# Design review: a minibinder against a bacterial DUF433 domain-containing protein

The surface covered on this DUF433 domain-containing protein combined a helical face, rich in leucine and alanine, with largely hydrophobic strands bordered by arginines. A 73-residue minibinder lay across it with three helices.

Target sequence: MRDNELLRRVEVNPRVMLGKPVVRGTRIPVEQILRKLAQNIAPDEIIADFPQLVLDDVRAALEYAARLAGHFVVLSESGVRIRPLR

Starting binder: SSLSVEEYIKIIKRFPEVQKIAAKMLAEELEEDPDLDEEDIELLEDIVKINPELKDDYEKVKKKFDDGDDDDD

Here is the predicted structure of the unmutated complex.
């Protein structure tokens, strides 16, 4: 079973960035990754700016955000669909 | 948290790689969901139409759903 393997990439430690979620082993906030995506910076450009990151770190940021927001947002053939987490 | 639903929608629509990641995340969540319903199956069918690499994930979810309907009721 591998469901939470990505979430293990996210660390919350009160002594790192005042407890903000960061990519494990770094001081890079998950929130910063998400903001760069919202500013139209592609995942490969984010990794170029933060060479310690890999694509699974971007995926982990998205999964963490979905779980905090309480829903998944996906694109389907019929358009954008939103599914609440249970 | 800081990221709004509208910002999620913009990210998903802008980046094909993020679209694939989001679709895979949902498929994996549904594979582990104990309370699948018909709406979940229909949603995943729509997702697979533009994410054919998730066909195996869909088949696992569909089998789980069908088996739950058949066995105990």
């Amino acid at each position: 079973m591998r469901d939470n393997e990505l979430l293990r990439r996210v660390e919350v430690n009160p002594r790192v960035m005042l407890g903000k979620p960061v990519v494990r082993g770094t001081r890079i906030p998950v929130e910063q990754i998400l903001r760069k995506l919202a500013q139209n910076i592609a995942p490969d450009e984010i990794i170029a700016d933060f060479p310690q990151l890999v694509l699974d770190d971007v995926r982990a940021a998205l999964e963490y955000a979905a779980r905090l927001a309480g829903h998944f947002v996906v694109l389907s053939e019929s358009g954008v669909r939103i599914r609440p987490l249970r | 948290s800081s990221l709004s639903v509208e910002e999620y929608i913009k990210i998903i629509k802008r980046f094909p790689e993020v679209q694939k990641i989001a679709a895979k995340m949902l498929a994996e969540e549904l594979e582990e969901d104990p309370d699948l319903d018909e709406e979940d199956i229909e949603l995943l069918e729509d997702i697979v139409k533009i994410n054919p690499e998730l066909k195996d994930d869909y088949e696992k979810v569909k089998k789980k759903f069908d088996d739950g309907d058949d066995d105990d009721d």

All structures and binding effects described here were computed rather than measured. Edits always refer to the binder, and each variant was compared with the working design, the best one up to that point.

## 1. S1Y/E28Y/E29L

When S1Y/E28Y/E29L went into the binder, predicted affinity fell. Binder E29, in helix 2, had formed a salt bridge with target R67 and rested against target F72 and L85, while the other edited positions had no steady contacts. Leucine cannot keep that bridge, which may have mattered, but the variant could not be placed reliably on the target.

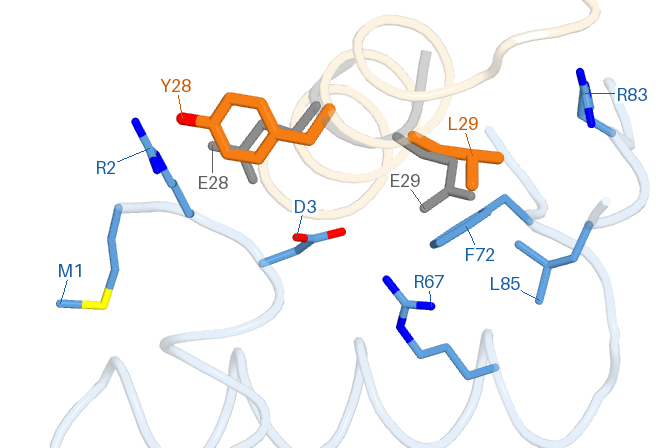
E29L and E28Y near target R67, F72 and L85, with old side chains in gray, new ones in orange and target residues in blue. Throughout, dashed lines are the polar contacts of just the one model drawn; the discussion ignores those that don't recur across predictions.

## 2. D40F

D40F made the binder's predicted binding far worse. Binder D40, in helix 3, had paired with target R83, and no dependable complex emerged after the edit. Losing the complementary charge, adding a bulky ring, or both probably accounted for the drop.

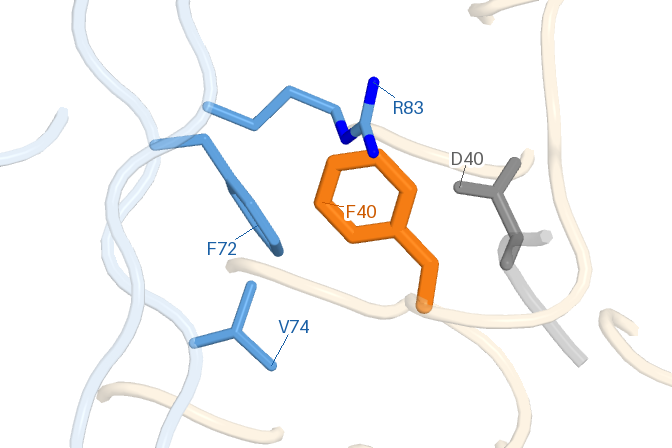
D40F beside target F72, V74 and R83.

## 3. E7Y

The E7Y variant was expected to bind about as well as the working design and was not kept. Glutamate and tyrosine alike only grazed target A38 from helix 1, so there was apparently little to gain or lose.

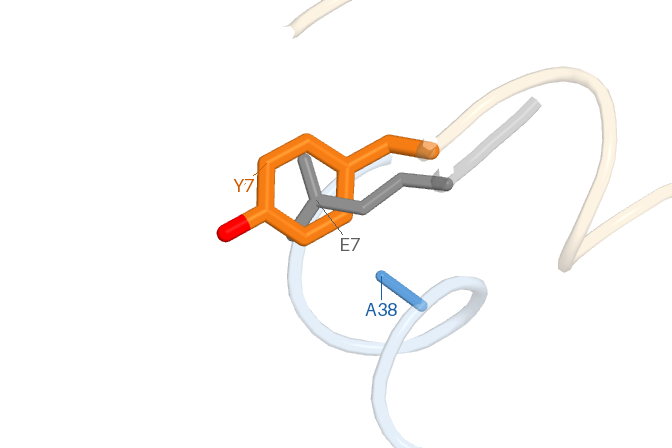
E7Y beside target A38.

## 4. M25F/E29Q/L30R

Against the working design, M25F/E29Q/L30R was predicted to be far worse. In binder helix 2, M25 had nestled against target L62, E63 and F72, binder E29 had bridged to target R67, and binder L30 had brushed target R83. Crowding at position 25, a lost salt bridge and repulsion between arginines were all possible causes, but the new binding arrangement was too uncertain to separate them.

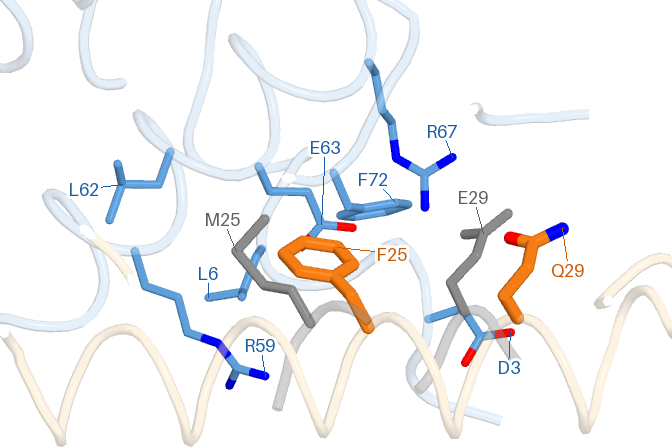
M25F and E29Q, overlaid on the earlier design's pose, near target L62, E63, R67 and F72.

## 5. Q19M/I21P

The computed effect of Q19M/I21P was a reduction in binding. Binder Q19 had lain against target L75, and binder I21 against target R59 and L62. Proline lacks the amide hydrogen used in helical hydrogen bonds and may have distorted helix 2, though there was no trustworthy placement to confirm it. The starting binder remained the working design.

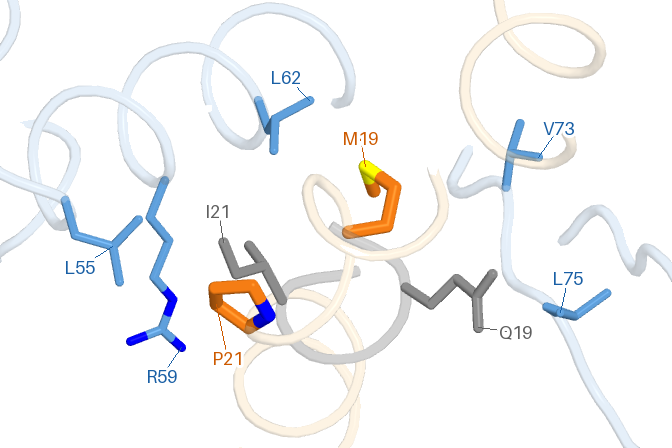
I21P and Q19M, overlaid on the earlier design's pose, near target R59, L62 and L75.

## 6. V5E/L43F

With V5E/L43F in the binder, predicted affinity rose, and both edits were carried forward. In helix 3, binder F43 kept the leucine's contacts with target R81 and R83 and also reached target V74 and I82. Position 5 only skimmed target H71 and I82 before and after, while binder Y8 gained contact with target A66. Broader coverage of the strands by the ring was a plausible explanation, although neither edit was tested alone.

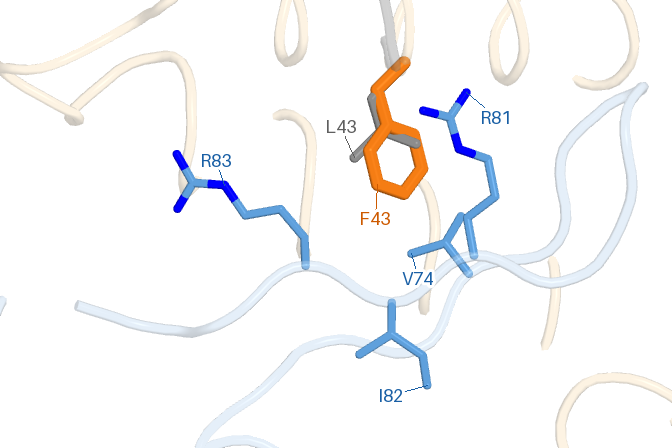
L43F against target V74, R81, I82 and R83.

## 7. I9L/D35A

I9L/D35A made modelled binding worse. Either side chain at position 9 touched target V80, but the loop edit D35A gave up a backbone hydrogen bond to target R86. Binder R14 gained contact with target N40, while binder Y8 and F15 lost their packing against target A66 and P43, respectively, and binder K49 lost its salt bridge to target E77. These scattered losses suggested a small shift of the whole binder.

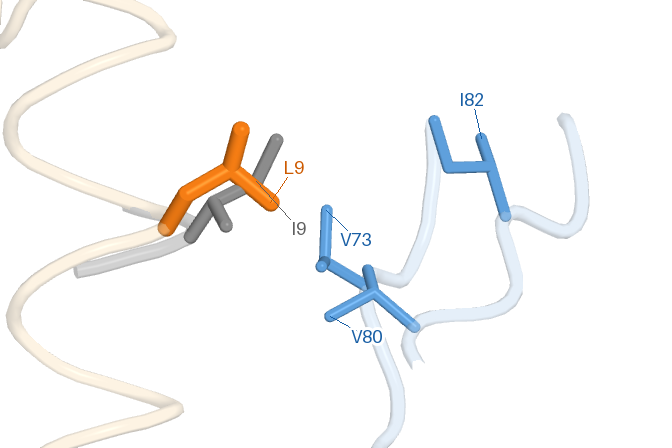
I9L near target V73, V80 and I82.

## 8. F15Q

The F15Q variant was predicted to bind far more tightly than the working design and replaced it. Binder F15, in the loop after helix 1, had lain across target L37 and N40 through P43. Glutamine stayed against target N40 and hydrogen-bonded to the backbone of target L37 and I41. Binder Y8 also gained hydrogen bonds to the backbone of target H71 and V73.

Where a helix ends in a loop, as the target's did here, backbone groups often lack partners. An amide can satisfy them while a phenyl ring merely covers them, which probably explained the gain.

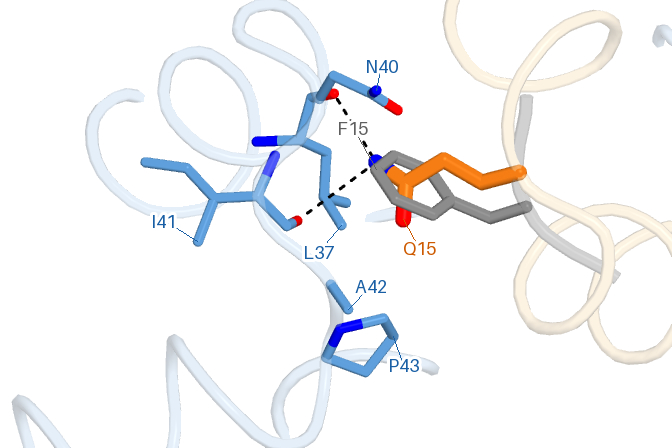
F15Q beside target L37, N40, I41, A42 and P43.

## 9. Y8M/R14K

Compared with the working design, Y8M/R14K came out far worse in the predictions, with no convincing bound arrangement. Binder Y8 had joined the target's helical face at A66 and A69 to its strand at H71 and V73, whereas binder R14 had scarcely reached target A38 and N40. Methionine offers neither the ring nor the hydroxyl, making position 8 the likelier cause.

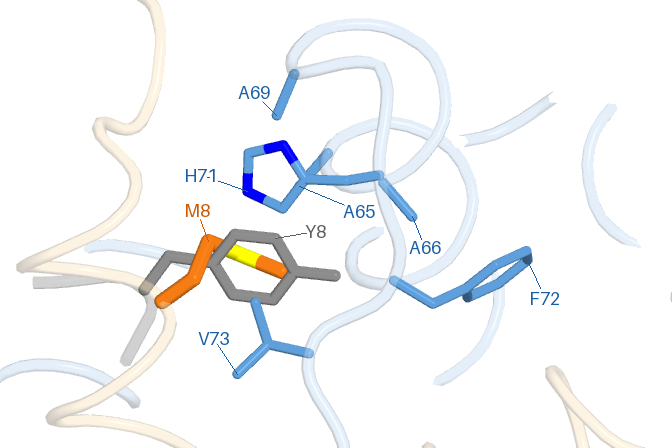
Y8M among target A66, A69, H71 and V73.

## 10. I12V/M25L/D46E

The predicted effect of I12V/M25L/D46E was an improvement, and all three edits were kept. Binder V12 still met target V73 and V74, and binder L25 still met target L62, E63 and F72. Binder E46 retained the salt bridge to target R81, shedding hydrogen bonds to target S76 and S78 along with a close approach to the negative target E77. At target H71, binder E5 gained packing and binder Y8 lost its hydrogen bond. Reduced repulsion or a neater hydrophobic fit may have helped, but no edit was isolated.

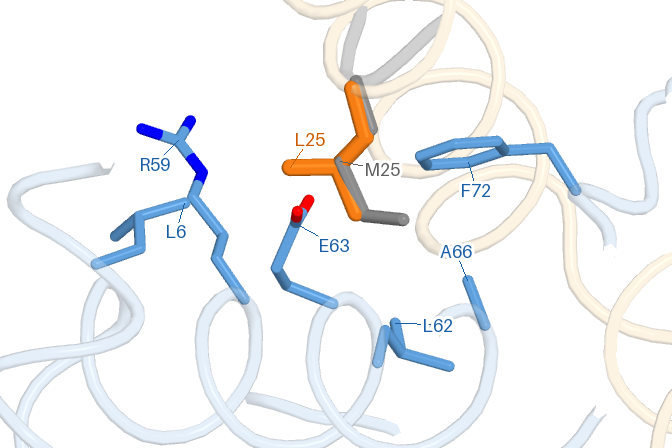
M25L among target L62, E63, A66 and F72.

## 11. V12K/L26H

When V12K/L26H was introduced, predicted affinity fell sharply, and the binder's position became uncertain. Binder V12 had covered target V73 and V74, and binder L26 had covered target F72, V74 and R83. Both edits put polar groups against mostly hydrophobic strand surface, where the cost of shedding water would probably go unrepaid.

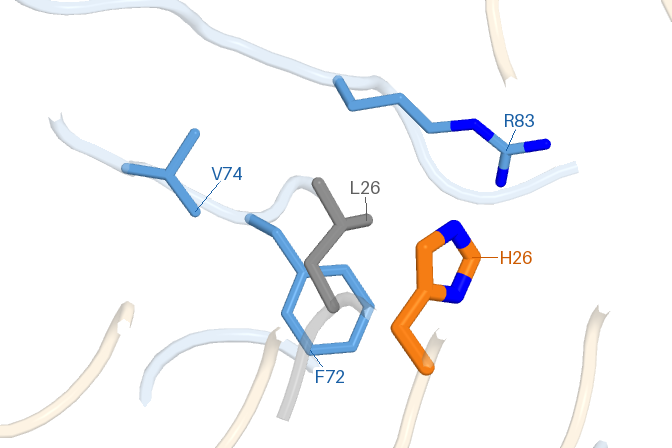
L26H, overlaid on the earlier design's pose, near target F72, V74 and R83.

## 12. R14K

R14K left predicted binding essentially unchanged and was not adopted. Arginine had lightly touched target A38 and N40, and lysine kept a glancing contact with the latter. Although the working design had since changed, this pointed to Y8M as the main liability in variant 9.

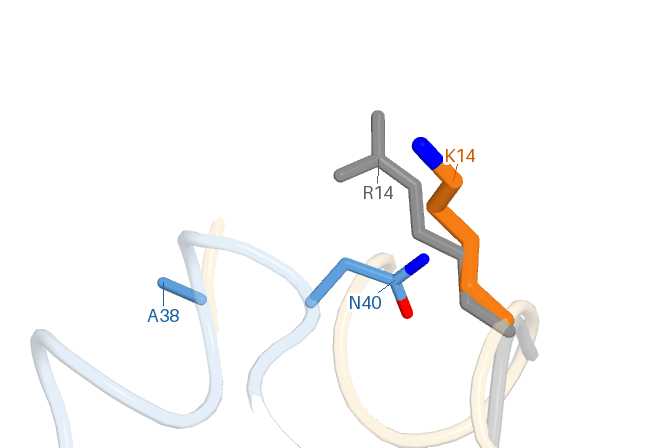
R14K near target A38 and N40.

## 13. E7W/E29Y

The E7W/E29Y variant was expected to bind far more weakly than the working design. Binder W7 gained packing against target L34 and R35, and binder Y29 lay against target R67, F72 and L85 while hydrogen-bonding to the backbone of target R86. However, the salt bridges from binder E29 to target R2 and R67 disappeared, as did the bond from binder Y8 to the backbone of target V73. Those losses may have outweighed the gains, though the contacts did not clearly explain so large a drop.

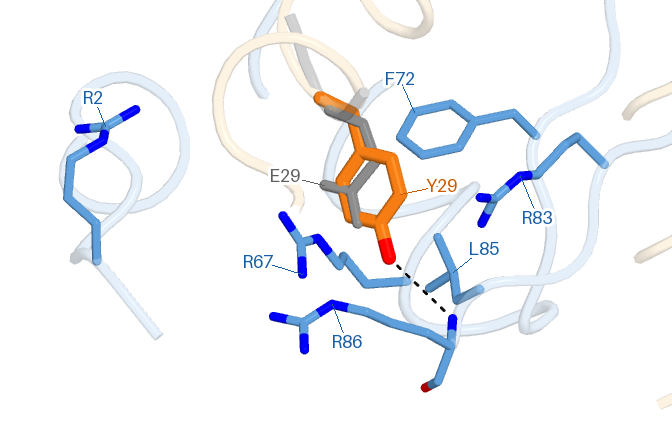
E29Y among target R2, R67, F72, L85 and R86.

## 14. A22M/E29H/F43L

Set against the working design, A22M/E29H/F43L was predicted to bind better and took its place. Binder A22 had hardly reached target V73 and V74, whereas methionine extended to target L62. Binder H29 stayed against target F72 and hydrogen-bonded to target R83, giving up the glutamate's salt bridges but also its unfavorable proximity to target E63. Binder E5 and Y8 gained hydrogen bonds to target H71.

F43L restored the original leucine and surrendered contact with target V74 and I82. The ring was evidently dispensable in this combination, though credit for the gain could not be divided among the edits.

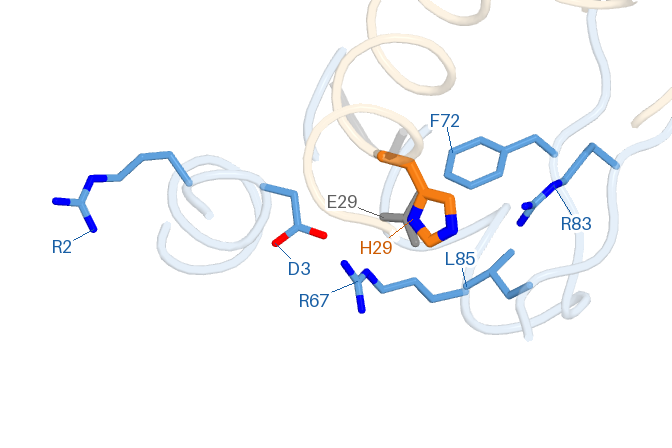
E29H near target R2, R67, F72 and R83.

## 15. Y8S

The computed effect of Y8S was neutral, so tyrosine stayed. Serine kept only the packing against target V73, losing the backbone hydrogen bonds and the reach to target A66 and A69. New contacts may have compensated: binder S2 met target L68, binder E5 met target I82, and binder E7 formed a salt bridge with target R35. Loss of the tyrosine alone therefore seemed insufficient to explain variant 9, where methionine itself or the different background may have mattered.

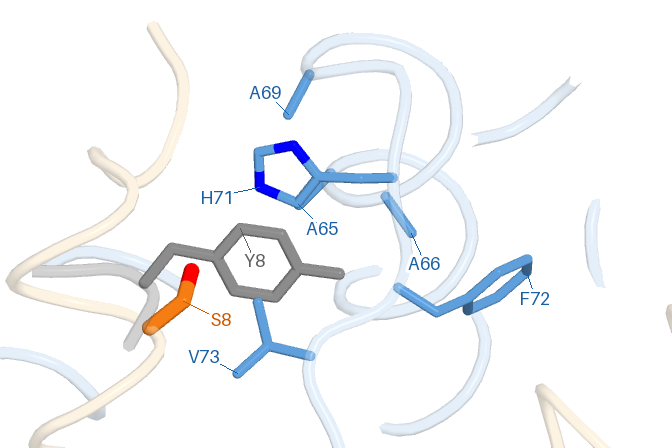
Y8S among target A66, A69, H71 and V73.

## 16. K13R/H29F/D37Y

When K13R/H29F/D37Y went in, predicted affinity held, and the working design stood. Position 13 stayed against target V80. Binder F29 kept contact with target F72 and traded the hydrogen bond to target R83 for packing against target L85, while D37Y removed a salt bridge to target R86. Gains and losses may have cancelled, and an aromatic ring at position 29 was apparently tolerable.

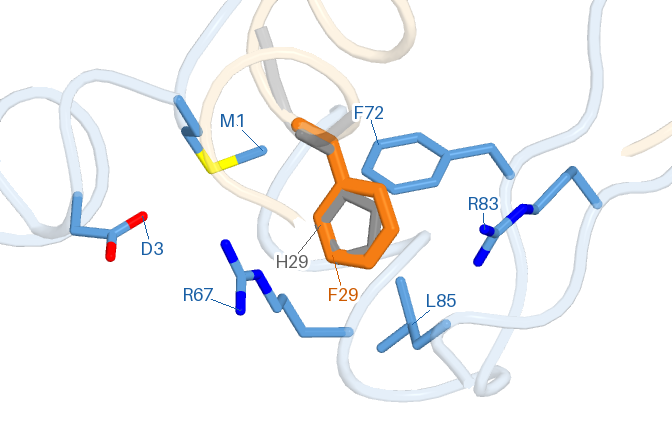
H29F near target F72, R83 and L85.

## 17. I47W/K49S

I47W/K49S made predicted binding worse and was discarded. In helix 3, binder I47 had rested on target V74, whereas tryptophan hydrogen-bonded to the backbone of target L75. K49S removed a salt bridge to target E77. Binder D37 and D40 also lost their bridges to target R86, and binder L43 left target R83, suggesting that the paired edits had shifted the helix.

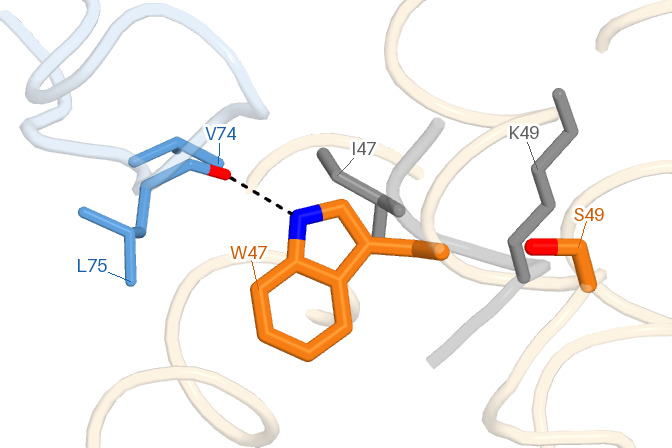
I47W and K49S, with the old binder overlaid on the new pose, shown with target V74 and L75.

## The resulting design

Variant 14 was the best overall, with predicted binding far better than that of the starting binder. It carried V5E/I12V/F15Q/A22M/M25L/E29H/D46E.

Final binder: SSLSEEEYIKIVKRQPEVQKIMAKLLAEHLEEDPDLDEEDIELLEEIVKINPELKDDYEKVKKKFDDGDDDDD

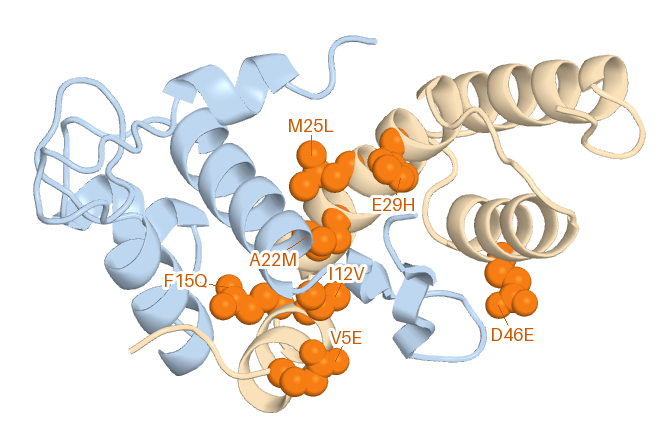
The whole final complex, with the target in pale blue, the binder in pale orange and side chains that differ from the start as orange spheres.

## What this target wants from a binder

The predictions most clearly favored glutamine at binder position 15, facing the backbone of target L37 and I41. This was the only gain traced to a single edit.

They also favored an aliphatic center: binder V12, L26 and I47 over the target strand from F72 to V74, and binder V18, I21, M22 and L25 around target L62. At the rim, the favored design placed acids at binder positions 33, 37, 40 and 46 against target R81, R83 and R86, and lysine at 49 against target E77. Among those charges, binder D40 had the strongest support. Position 29 accepted histidine or phenylalanine against target F72, position 8 accepted tyrosine or serine, and E7Y and R14K made little difference.

The predictions disfavored D40F, along with variants that put polar side chains at binder positions 12 and 26, proline at 21, methionine at 8, or large rings at 25 or 47. Apart from D40F, these warnings came from combined edits and remained inferences. Added packing alone did not ensure better predicted binding, as E7W/E29Y showed.